The target is the mRNA interferase YoeB from the Parcubacteria group.

Target sequence: MTVYYHPHFQRSWRRLDRQIRERVEEKVALFRRDPFHIRLDTHRLHGKLKRFWSFSVDGRYRILFEFLDKTKTEAVFLDVGDHRIYR

Starting nanobody, numbered sequentially along its chain: QLQLVETGGGLVKPGGSLRLSCVVSGFLDDDYHYAWVRQAPGKELEWVSDILAILGLIYYADSVKGRFTISTDNAKNTLYLQMSSLKPEDTAVYYCARRDGVTGRTPAYWGQGTQVTVSS

This is the structural model for those sequences.
Amino acid sequence: MTVYYHPHFQRSWRRLDRQIRERVEEKVALFRRDPFHIRLDTHRLHGKLKRFWSFSVDGRYRILFEFLDKTKTEAVFLDVGDHRIYR
Amino acid sequence: QLQLVETGGGLVKPGGSLRLSCVVSGFLDDDYHYAWVRQAPGKELEWVSDILAILGLIYYADSVKGRFTISTDNAKNTLYLQMSSLKPEDTAVYYCARRDGVTGRTPAYWGQGTQVTVSS
């Protein structure tokens, strides 16, 4: 699994506390091995946002991403933040 | 086939402003990434700005932050780049593109470009 980081993700990631950044790194490593691992709670967004996906970092933070191909071998991370960042 | 046509380039003095437009021949879908890229004489392509409108995600290169504004008008299928406080180093051919969210990959769809020249 190849992961790319959008510049917006990088800015959001830099604003996170060090402890949360460490959890992000752990969950990203898990995502690279198995993007649908049960601990990630990976799911597709609904409605107009159905091209986009998210997975859990912890109980408060999620990573917003999209797959770059139909075989789901590449992904780009778009944002990380509180799960209420969607409208 | 998807076509992107840039307009609005020209010669402008330092400190001036220009607005570039990019008309998409098909649909300008707000769930795709659209970008402005530029190439100065003898230099590599530089990713100037990127927008994913449906999520409100906007990126600017450090070299243009605070001076350039990217936007879309879906009703007109048009992507814009408002440029202000222009400098000689902004001289380049400017291209609009539809791309994935990965900077540094060549876009599958991009236009012919429009020349911007900033000179006294």
């Amino acid at each position: 699994m190849t992961v790319y980081y959008h510049p917006h993700f990088q800015r959001s990631w830099r604003r996170l506390d060090r402890q949360i950044r460490e959890r992000v790194e752990e969950k990203v490593a898990l995502f690279r091995r198995d993007p649908f691992h049960i601990r990630l709670d990976t799911h597709r967004l609904h409605g107009k946002l159905k091209r986009f996906w998210s997975f859990s970092v912890d109980g408060r933070y999620r990573i917003l991403f999209e797959f770059l191909d139909k075989t789901k071998t590449e992904a780009v991370f778009l944002d990380v933040g509180d799960h209420r960042i969607y409208r | 086939q998807l076509q992107l046509v840039e307009t609005g380039g020209g010669l402008v003095k330092p400190g001036g402003s220009l607005r570039l437009s990019c008309v998409v021949s098909g649909f300008l879908d707000d769930d795709y990434h659209y970008a402005w890229v530029r190439q100065a004489p003898g230099k590599e392509l530089e990713w100037v700005s990127d927008i994913l409108a449906i999520l409100g995600l906007i990126y600017y290169a450090d070299s243009v932050k605070g001076r350039f504004t990217i936007s879309t008008d879906n009703a007109k299928n048009t992507l814009y780049l408002q440029m202000s406080s222009l400098k000689p180093e902004d001289t380049a051919v400017y291209y609009c593109a539809r791309r994935d969210g990965v900077t540094g990959r060549t876009p599958a769809y991009w236009g012919q470009g429009t020349q911007v020249t900033v000179s006294s």

All structures and binding outcomes here are computed predictions, and none is measured in an experiment.

## Mutant 1: positions 31 and 103

What happens if we change the binder's aspartate 31 to threonine in CDR1 and threonine 103 to leucine in CDR3?

Result: Predicted affinity increases, and this mutant becomes the running best. Thr31 keeps the backbone hydrogen bond to target Arg51 and the contact with target Phe52, though it no longer packs against Arg51. Leu103, like the threonine, rests on target Pro7, whose nonpolar ring may suit leucine better. Neither edit can be credited alone.

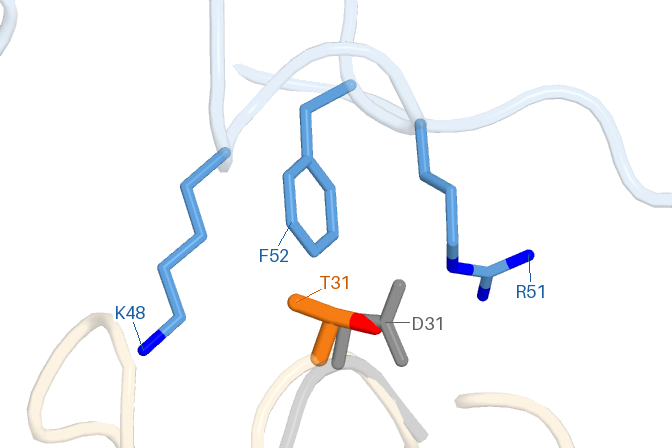
Aspartate 31 to threonine, with the old side chain gray, the new one orange, and target Lys48, Arg51 and Phe52 blue. Each close-up shows one of several predicted models, with close polar atoms joined by dashes; a bond that most other predictions lack is treated as absent in the text.

## Mutant 2: position 101

How does glycine 101 to asparagine, in CDR3, fare?

Result: Computed binding goes down sharply. Gly101 only grazes target His6 and Val76, and the mutant cannot be placed reliably on the target. The loop may need glycine's small size or backbone freedom.

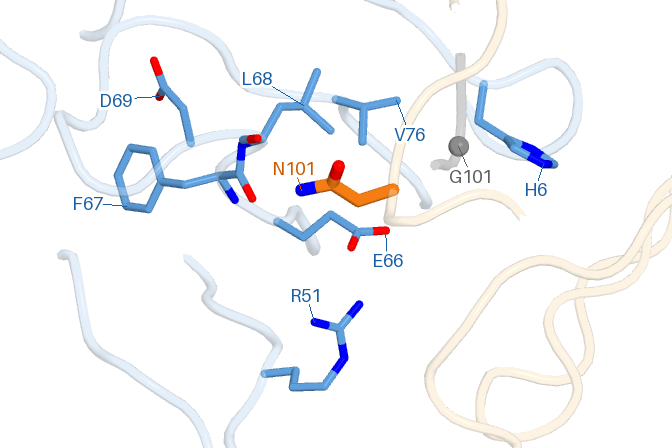
Glycine 101 to asparagine, laid onto the earlier pose, with target residues including His6, Glu66, Leu68 and Val76.

## Mutant 3: position 57

What does leucine 57 to isoleucine do in CDR2?

Result: The edit is predicted to be advantageous and joins the running best. Both side chains lie against target His8 and Leu78. Isoleucine branches closer to the backbone and may fit this patch better, but the unchanged partners do not explain the gain.

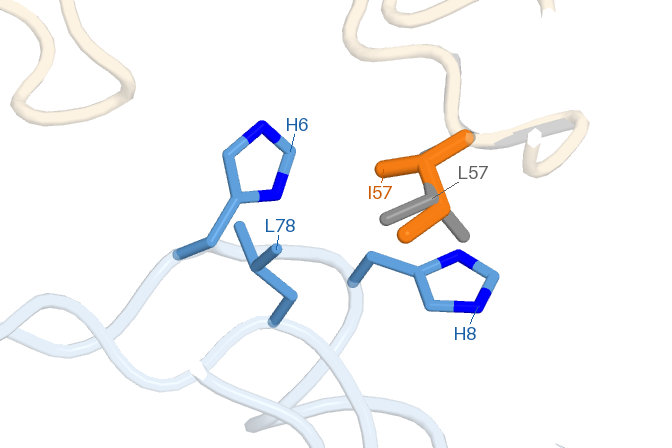
Leucine 57 to isoleucine, beside target His6, His8 and Leu78.

## Mutant 4: position 105

What follows from changing arginine 105 to glycine in CDR3?

Result: Predicted affinity is far lower. Arg105 forms a salt bridge with target Glu74, and the mutant has no dependable binding pose. Glycine removes both charge and bulk and may loosen the loop, so the cause remains open.

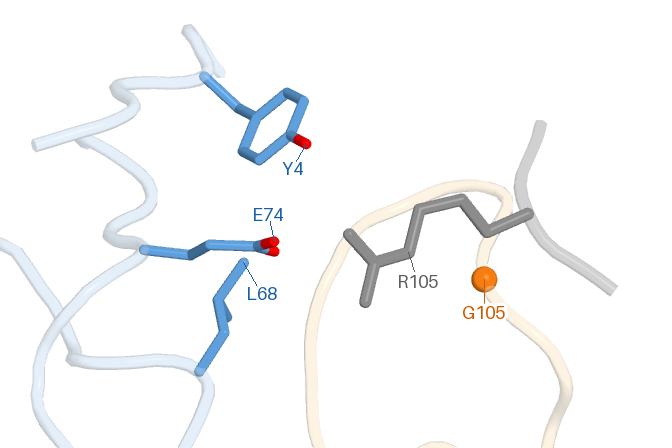
Arginine 105 to glycine, with target Tyr4, Leu68 and Glu74.

## Mutant 5: position 50

What would you expect from aspartate 50 to asparagine in CDR2?

Result: The edit is predicted to be tolerated, with about no change, so the running best keeps Asp50. The aspartate hydrogen-bonds to target His6, which the neutral asparagine only brushes. That bond appears to contribute little by itself.

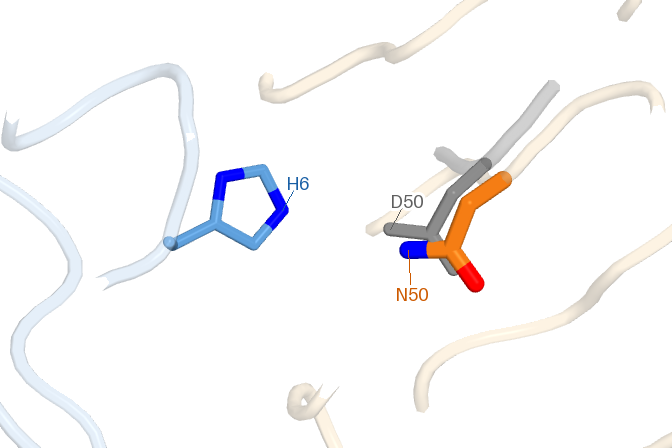
Aspartate 50 to asparagine, next to target His6.

## Mutant 6: position 101

With Ile57 now in the binder, what does glycine 101 to asparagine do?

Result: The predicted effect is again strongly negative. Gly101 lightly touches target His6, Glu66 and Val76, whereas Asn101 just reaches target Leu68. Binder Asp50, Ile54 and Asp100 lose their respective contacts with target His6, Phe52 and Leu68, suggesting a disturbance that spreads beyond CDR3.

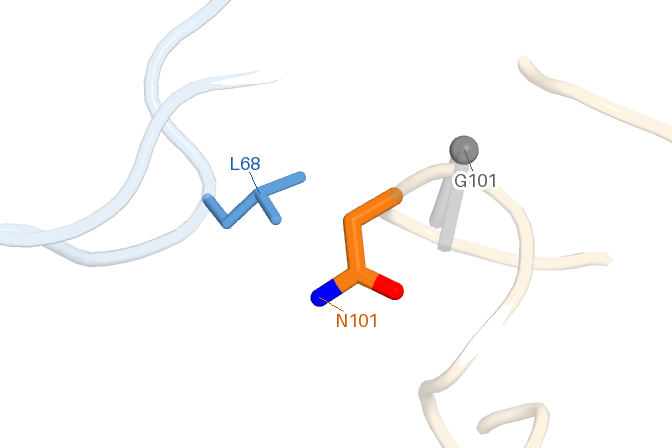
Glycine 101 to asparagine near target Leu68, with the old binder laid onto the new pose.

## Mutant 7: positions 58 and 105

Suppose we pair isoleucine 58 to valine, in CDR2, with arginine 105 to glycine: what then?

Result: Predicted affinity decreases steeply. The running best has a backbone hydrogen bond from Ile58 to target Arg11 and the salt bridge to target Glu74, while the mutant's placement is uncertain. Gly105 was already very damaging alone, so we learn little about valine.

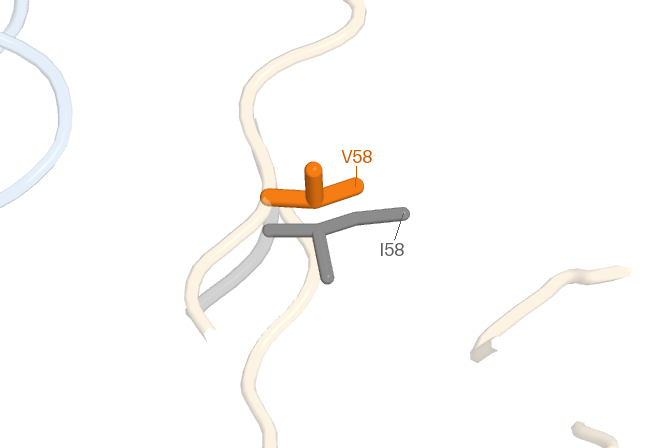
Isoleucine 58 to valine, with no target residue near enough to be drawn.

## Mutant 8: positions 100 and 102

How do aspartate 100 to serine and valine 102 to alanine act together in CDR3?

Result: Computed binding goes down. Asp100 sits against target Leu68, which Ser100 hardly reaches. Val102 covers target Tyr4, Leu68 and Val76, but Ala102 keeps only Tyr4. The shorter side chains probably leave this hydrophobic patch less well covered, although their separate effects are unknown.

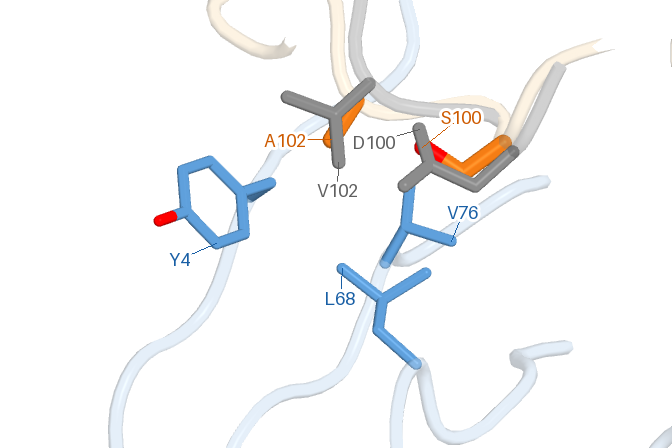
Valine 102 to alanine and aspartate 100 to serine, with target Tyr4, Leu68 and Val76.

## Mutant 9: position 101

What about glycine 101 to aspartate?

Result: The edit is predicted to be severely damaging, and no trustworthy pose emerges. Gly101 lies beside target Glu66, which could repel an aspartate. Neutral asparagine also fares badly, however, so limited room or backbone strain is the likelier shared cause.

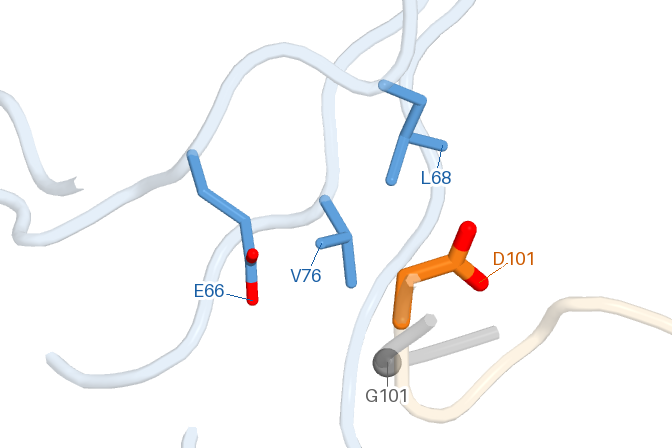
Glycine 101 to aspartate, laid onto the earlier pose beside target Glu66, Leu68 and Val76.

## Mutant 10: position 55

Where does leucine 55 to phenylalanine, in CDR2, take us?

Result: Computed binding goes up, and Phe55 enters the running best. It meets the same target residues as leucine: Leu49, Phe52 and Leu64. The larger aromatic ring plausibly fills this hydrophobic patch more fully. Binder Thr31 also gains a further hydrogen bond to target Arg51, which may contribute.

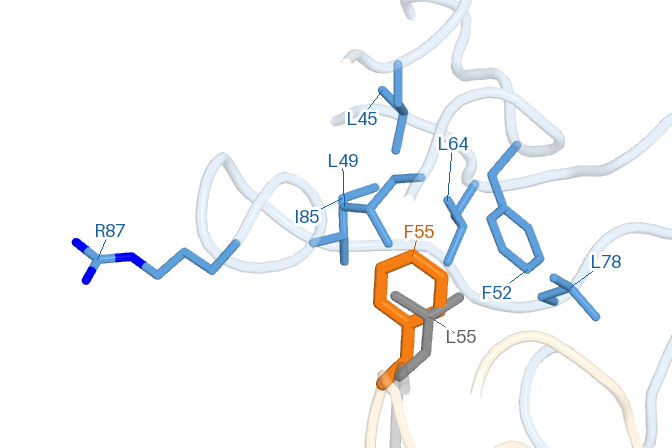
Leucine 55 to phenylalanine, among target residues including Leu49, Phe52 and Leu64.

## Mutant 11: position 54

Next door in CDR2, what does isoleucine 54 to glutamate do?

Result: Predicted affinity is much lower. Ile54 leans on target Lys48 and Leu49. Glu54 keeps the Leu49 contact and forms a salt bridge with Lys48, but the pose shifts. Binder Asp30 loses its own bridge to that lysine, and binder Asp50 loses its bond to target His6. The new charge pair thus seems merely to replace an existing one, at the cost of a nonpolar side chain.

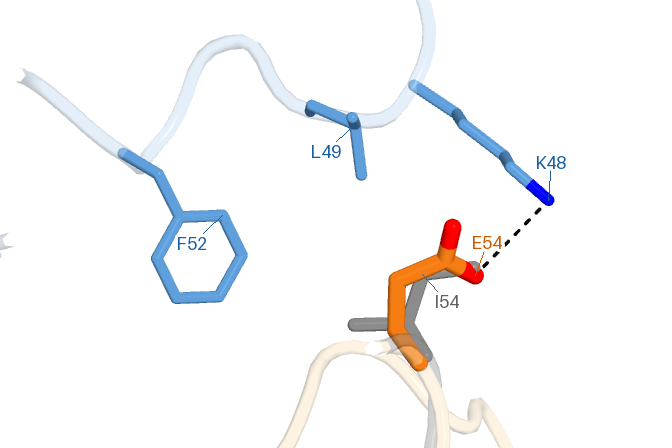
Isoleucine 54 to glutamate, with target Lys48, Leu49 and Phe52.

## Mutant 12: position 105

How does arginine 105 to histidine compare with the running best?

Result: Predicted affinity is about the same, and Arg105 stays. Histidine gives up the salt bridge to target Glu74 and settles against target Tyr4. The bridge appears replaceable, perhaps because the ring contact compensates.

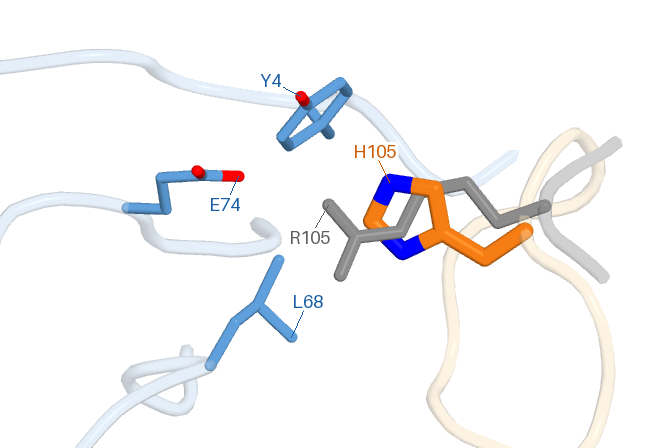
Arginine 105 to histidine, with target Tyr4, Leu68 and Glu74.

## Mutant 13: positions 31 and 105

What if threonine 31 to leucine accompanies arginine 105 to phenylalanine?

Result: The pair is predicted to be highly damaging, and the complex cannot be modelled with confidence. In the running best, Thr31 touches target Lys48 and Phe52 and hydrogen-bonds to target Arg51, while Arg105 pairs with target Glu74. Neither replacement has a polar side chain for such bonds, but this mutant cannot apportion the loss.

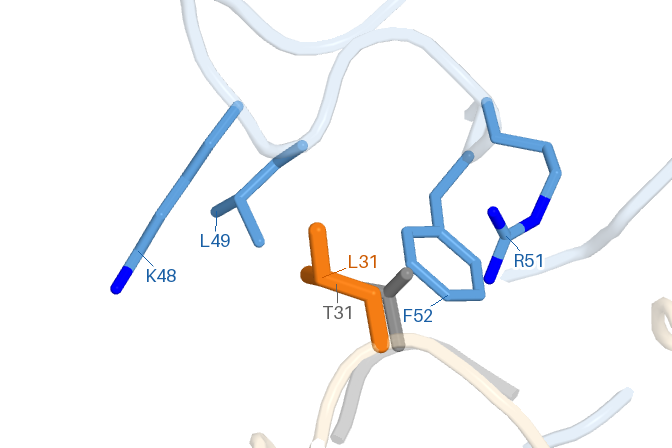
Threonine 31 to leucine, beside target Lys48, Leu49, Arg51 and Phe52.

## Mutant 14: position 105

With Phe55 in the binder, how does arginine 105 to glycine behave?

Result: Computed binding again goes far down. The salt bridge to target Glu74 disappears, and Gly105 finds no lasting partner. Binder Ile57 picks up target His6, but binder Thr31, Asp50 and Asp100 lose their respective contacts with target Phe52, His6 and Leu68. A side chain at 105 may help seat the whole binder.

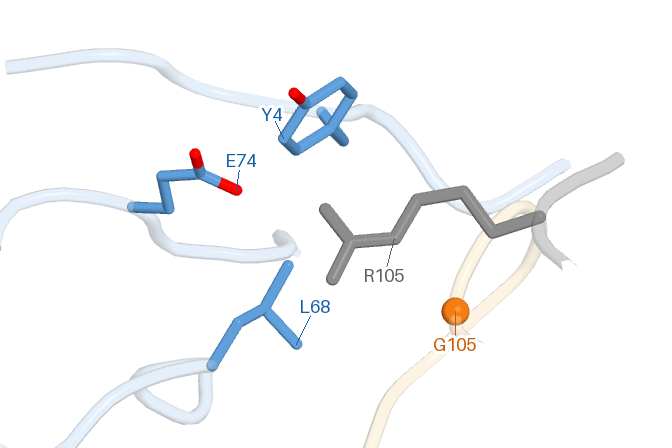
Arginine 105 to glycine, shown with target Tyr4, Leu68 and Glu74.

## Mutant 15: position 101

What do you predict for glycine 101 to arginine?

Result: Predicted affinity decreases greatly. Arg101 only skims target Leu68 and makes no salt bridge with target Glu66, which glycine grazed. Binder Asp50, Asp100 and Leu103 lose their contacts with target His6, Leu68 and Pro7, respectively. Neutral, negative and positive replacements all do badly, pointing to size or backbone shape over charge.

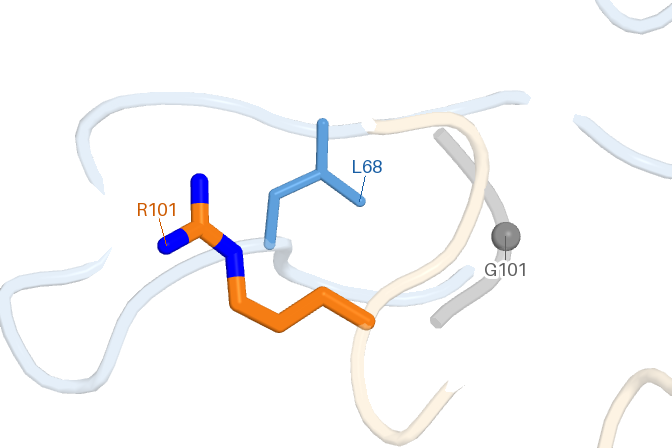
Glycine 101 to arginine near target Leu68, with the old binder laid onto the new pose.

## Mutant 16: position 102

What comes of valine 102 to phenylalanine?

Result: The predicted effect is negative. Phe102 keeps target Val76 but trades target Tyr4 and Leu68 for His6 and Pro7. Binder Leu103 switches from that proline to Tyr4, and binder Ile57 gains target His6. Binder Asp50 and Asp100 lose their contacts with target His6 and Leu68. The ring seems too large for valine's place.

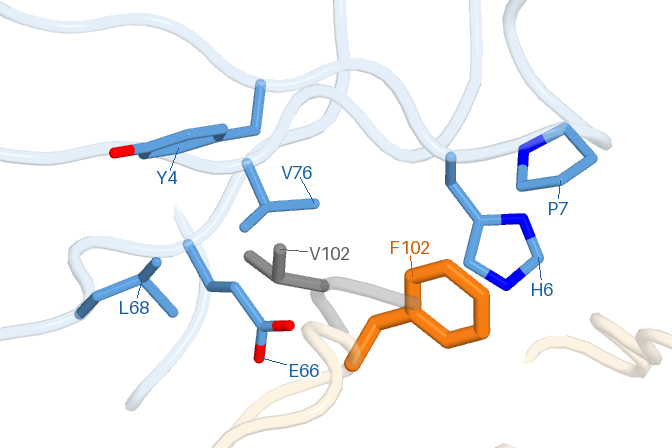
Valine 102 to phenylalanine, among target Tyr4, His6, Pro7, Glu66, Leu68 and Val76.

## Mutant 17: position 105

What does arginine 105 to phenylalanine do on its own?

Result: Predicted affinity is lower, though less drastically than when Leu31 accompanies it. Phe105 exchanges the bridge to target Glu74 for packing against target Tyr4, Leu68 and Val76. Binder Arg99 gains a salt bridge with target Glu66, and binder Ile57 and Val102 reach target His6 and Lys70. Yet binder Thr31, Asp50 and Asp100 lose the same contacts as with Gly105. The ring may compete for the patch that Val102 already covers.

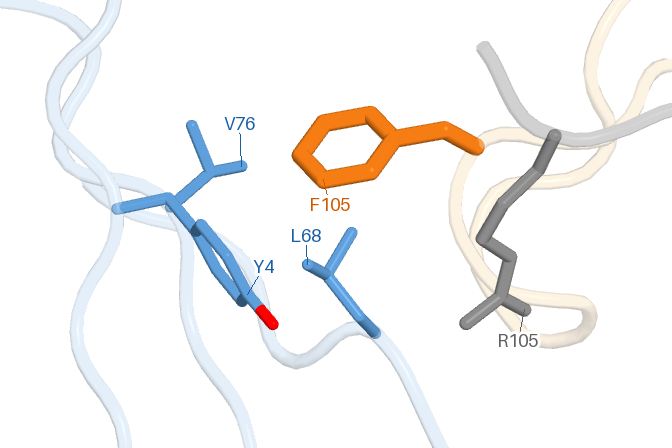
Arginine 105 to phenylalanine with target Tyr4, Leu68 and Val76, the old binder laid onto the new pose.

## What this target wants

The best design overall carries aspartate 31 to threonine, leucine 55 to phenylalanine, leucine 57 to isoleucine and threonine 103 to leucine. Its predicted affinity is far higher than the starting nanobody's, and its interface is modelled with confidence.

Final sequence: QLQLVETGGGLVKPGGSLRLSCVVSGFLDDTYHYAWVRQAPGKELEWVSDILAIFGIIYYADSVKGRFTISTDNAKNTLYLQMSSLKPEDTAVYYCARRDGVLGRTPAYWGQGTQVTVSS

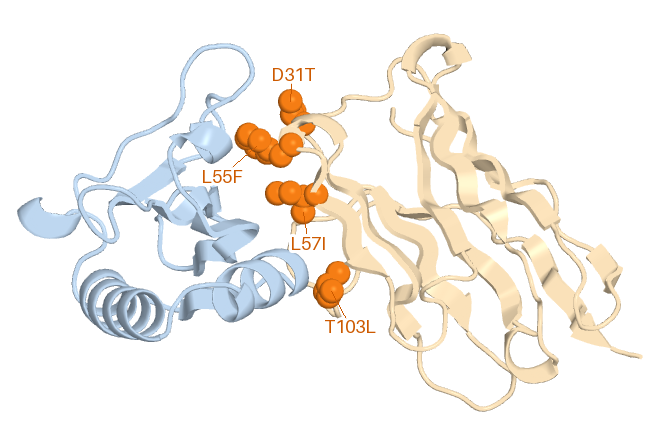
The whole final complex, with the target pale blue, the binder pale orange and the side chains that differ from the start as orange spheres.

The predictions favor well-fitted hydrophobic side chains in CDR2: Phe55 against target Leu49, Phe52 and Leu64, Ile57 against target His8 and Leu78, and Ile54 against target Lys48 and Leu49. They also favor Thr31, hydrogen-bonded to target Arg51, together with Leu103 on target Pro7, although that gain belongs to the pair.

Elsewhere in CDR3, they favor glycine at 101, a medium-sized nonpolar residue at 102 for target Tyr4, Leu68 and Val76, and a sizeable polar side chain at 105, either arginine or histidine. They argue against replacing the binder's Gly101, placing glutamate at 54, using phenylalanine at 102 or 105, shrinking 100 and 102 together, or reducing 105 to glycine.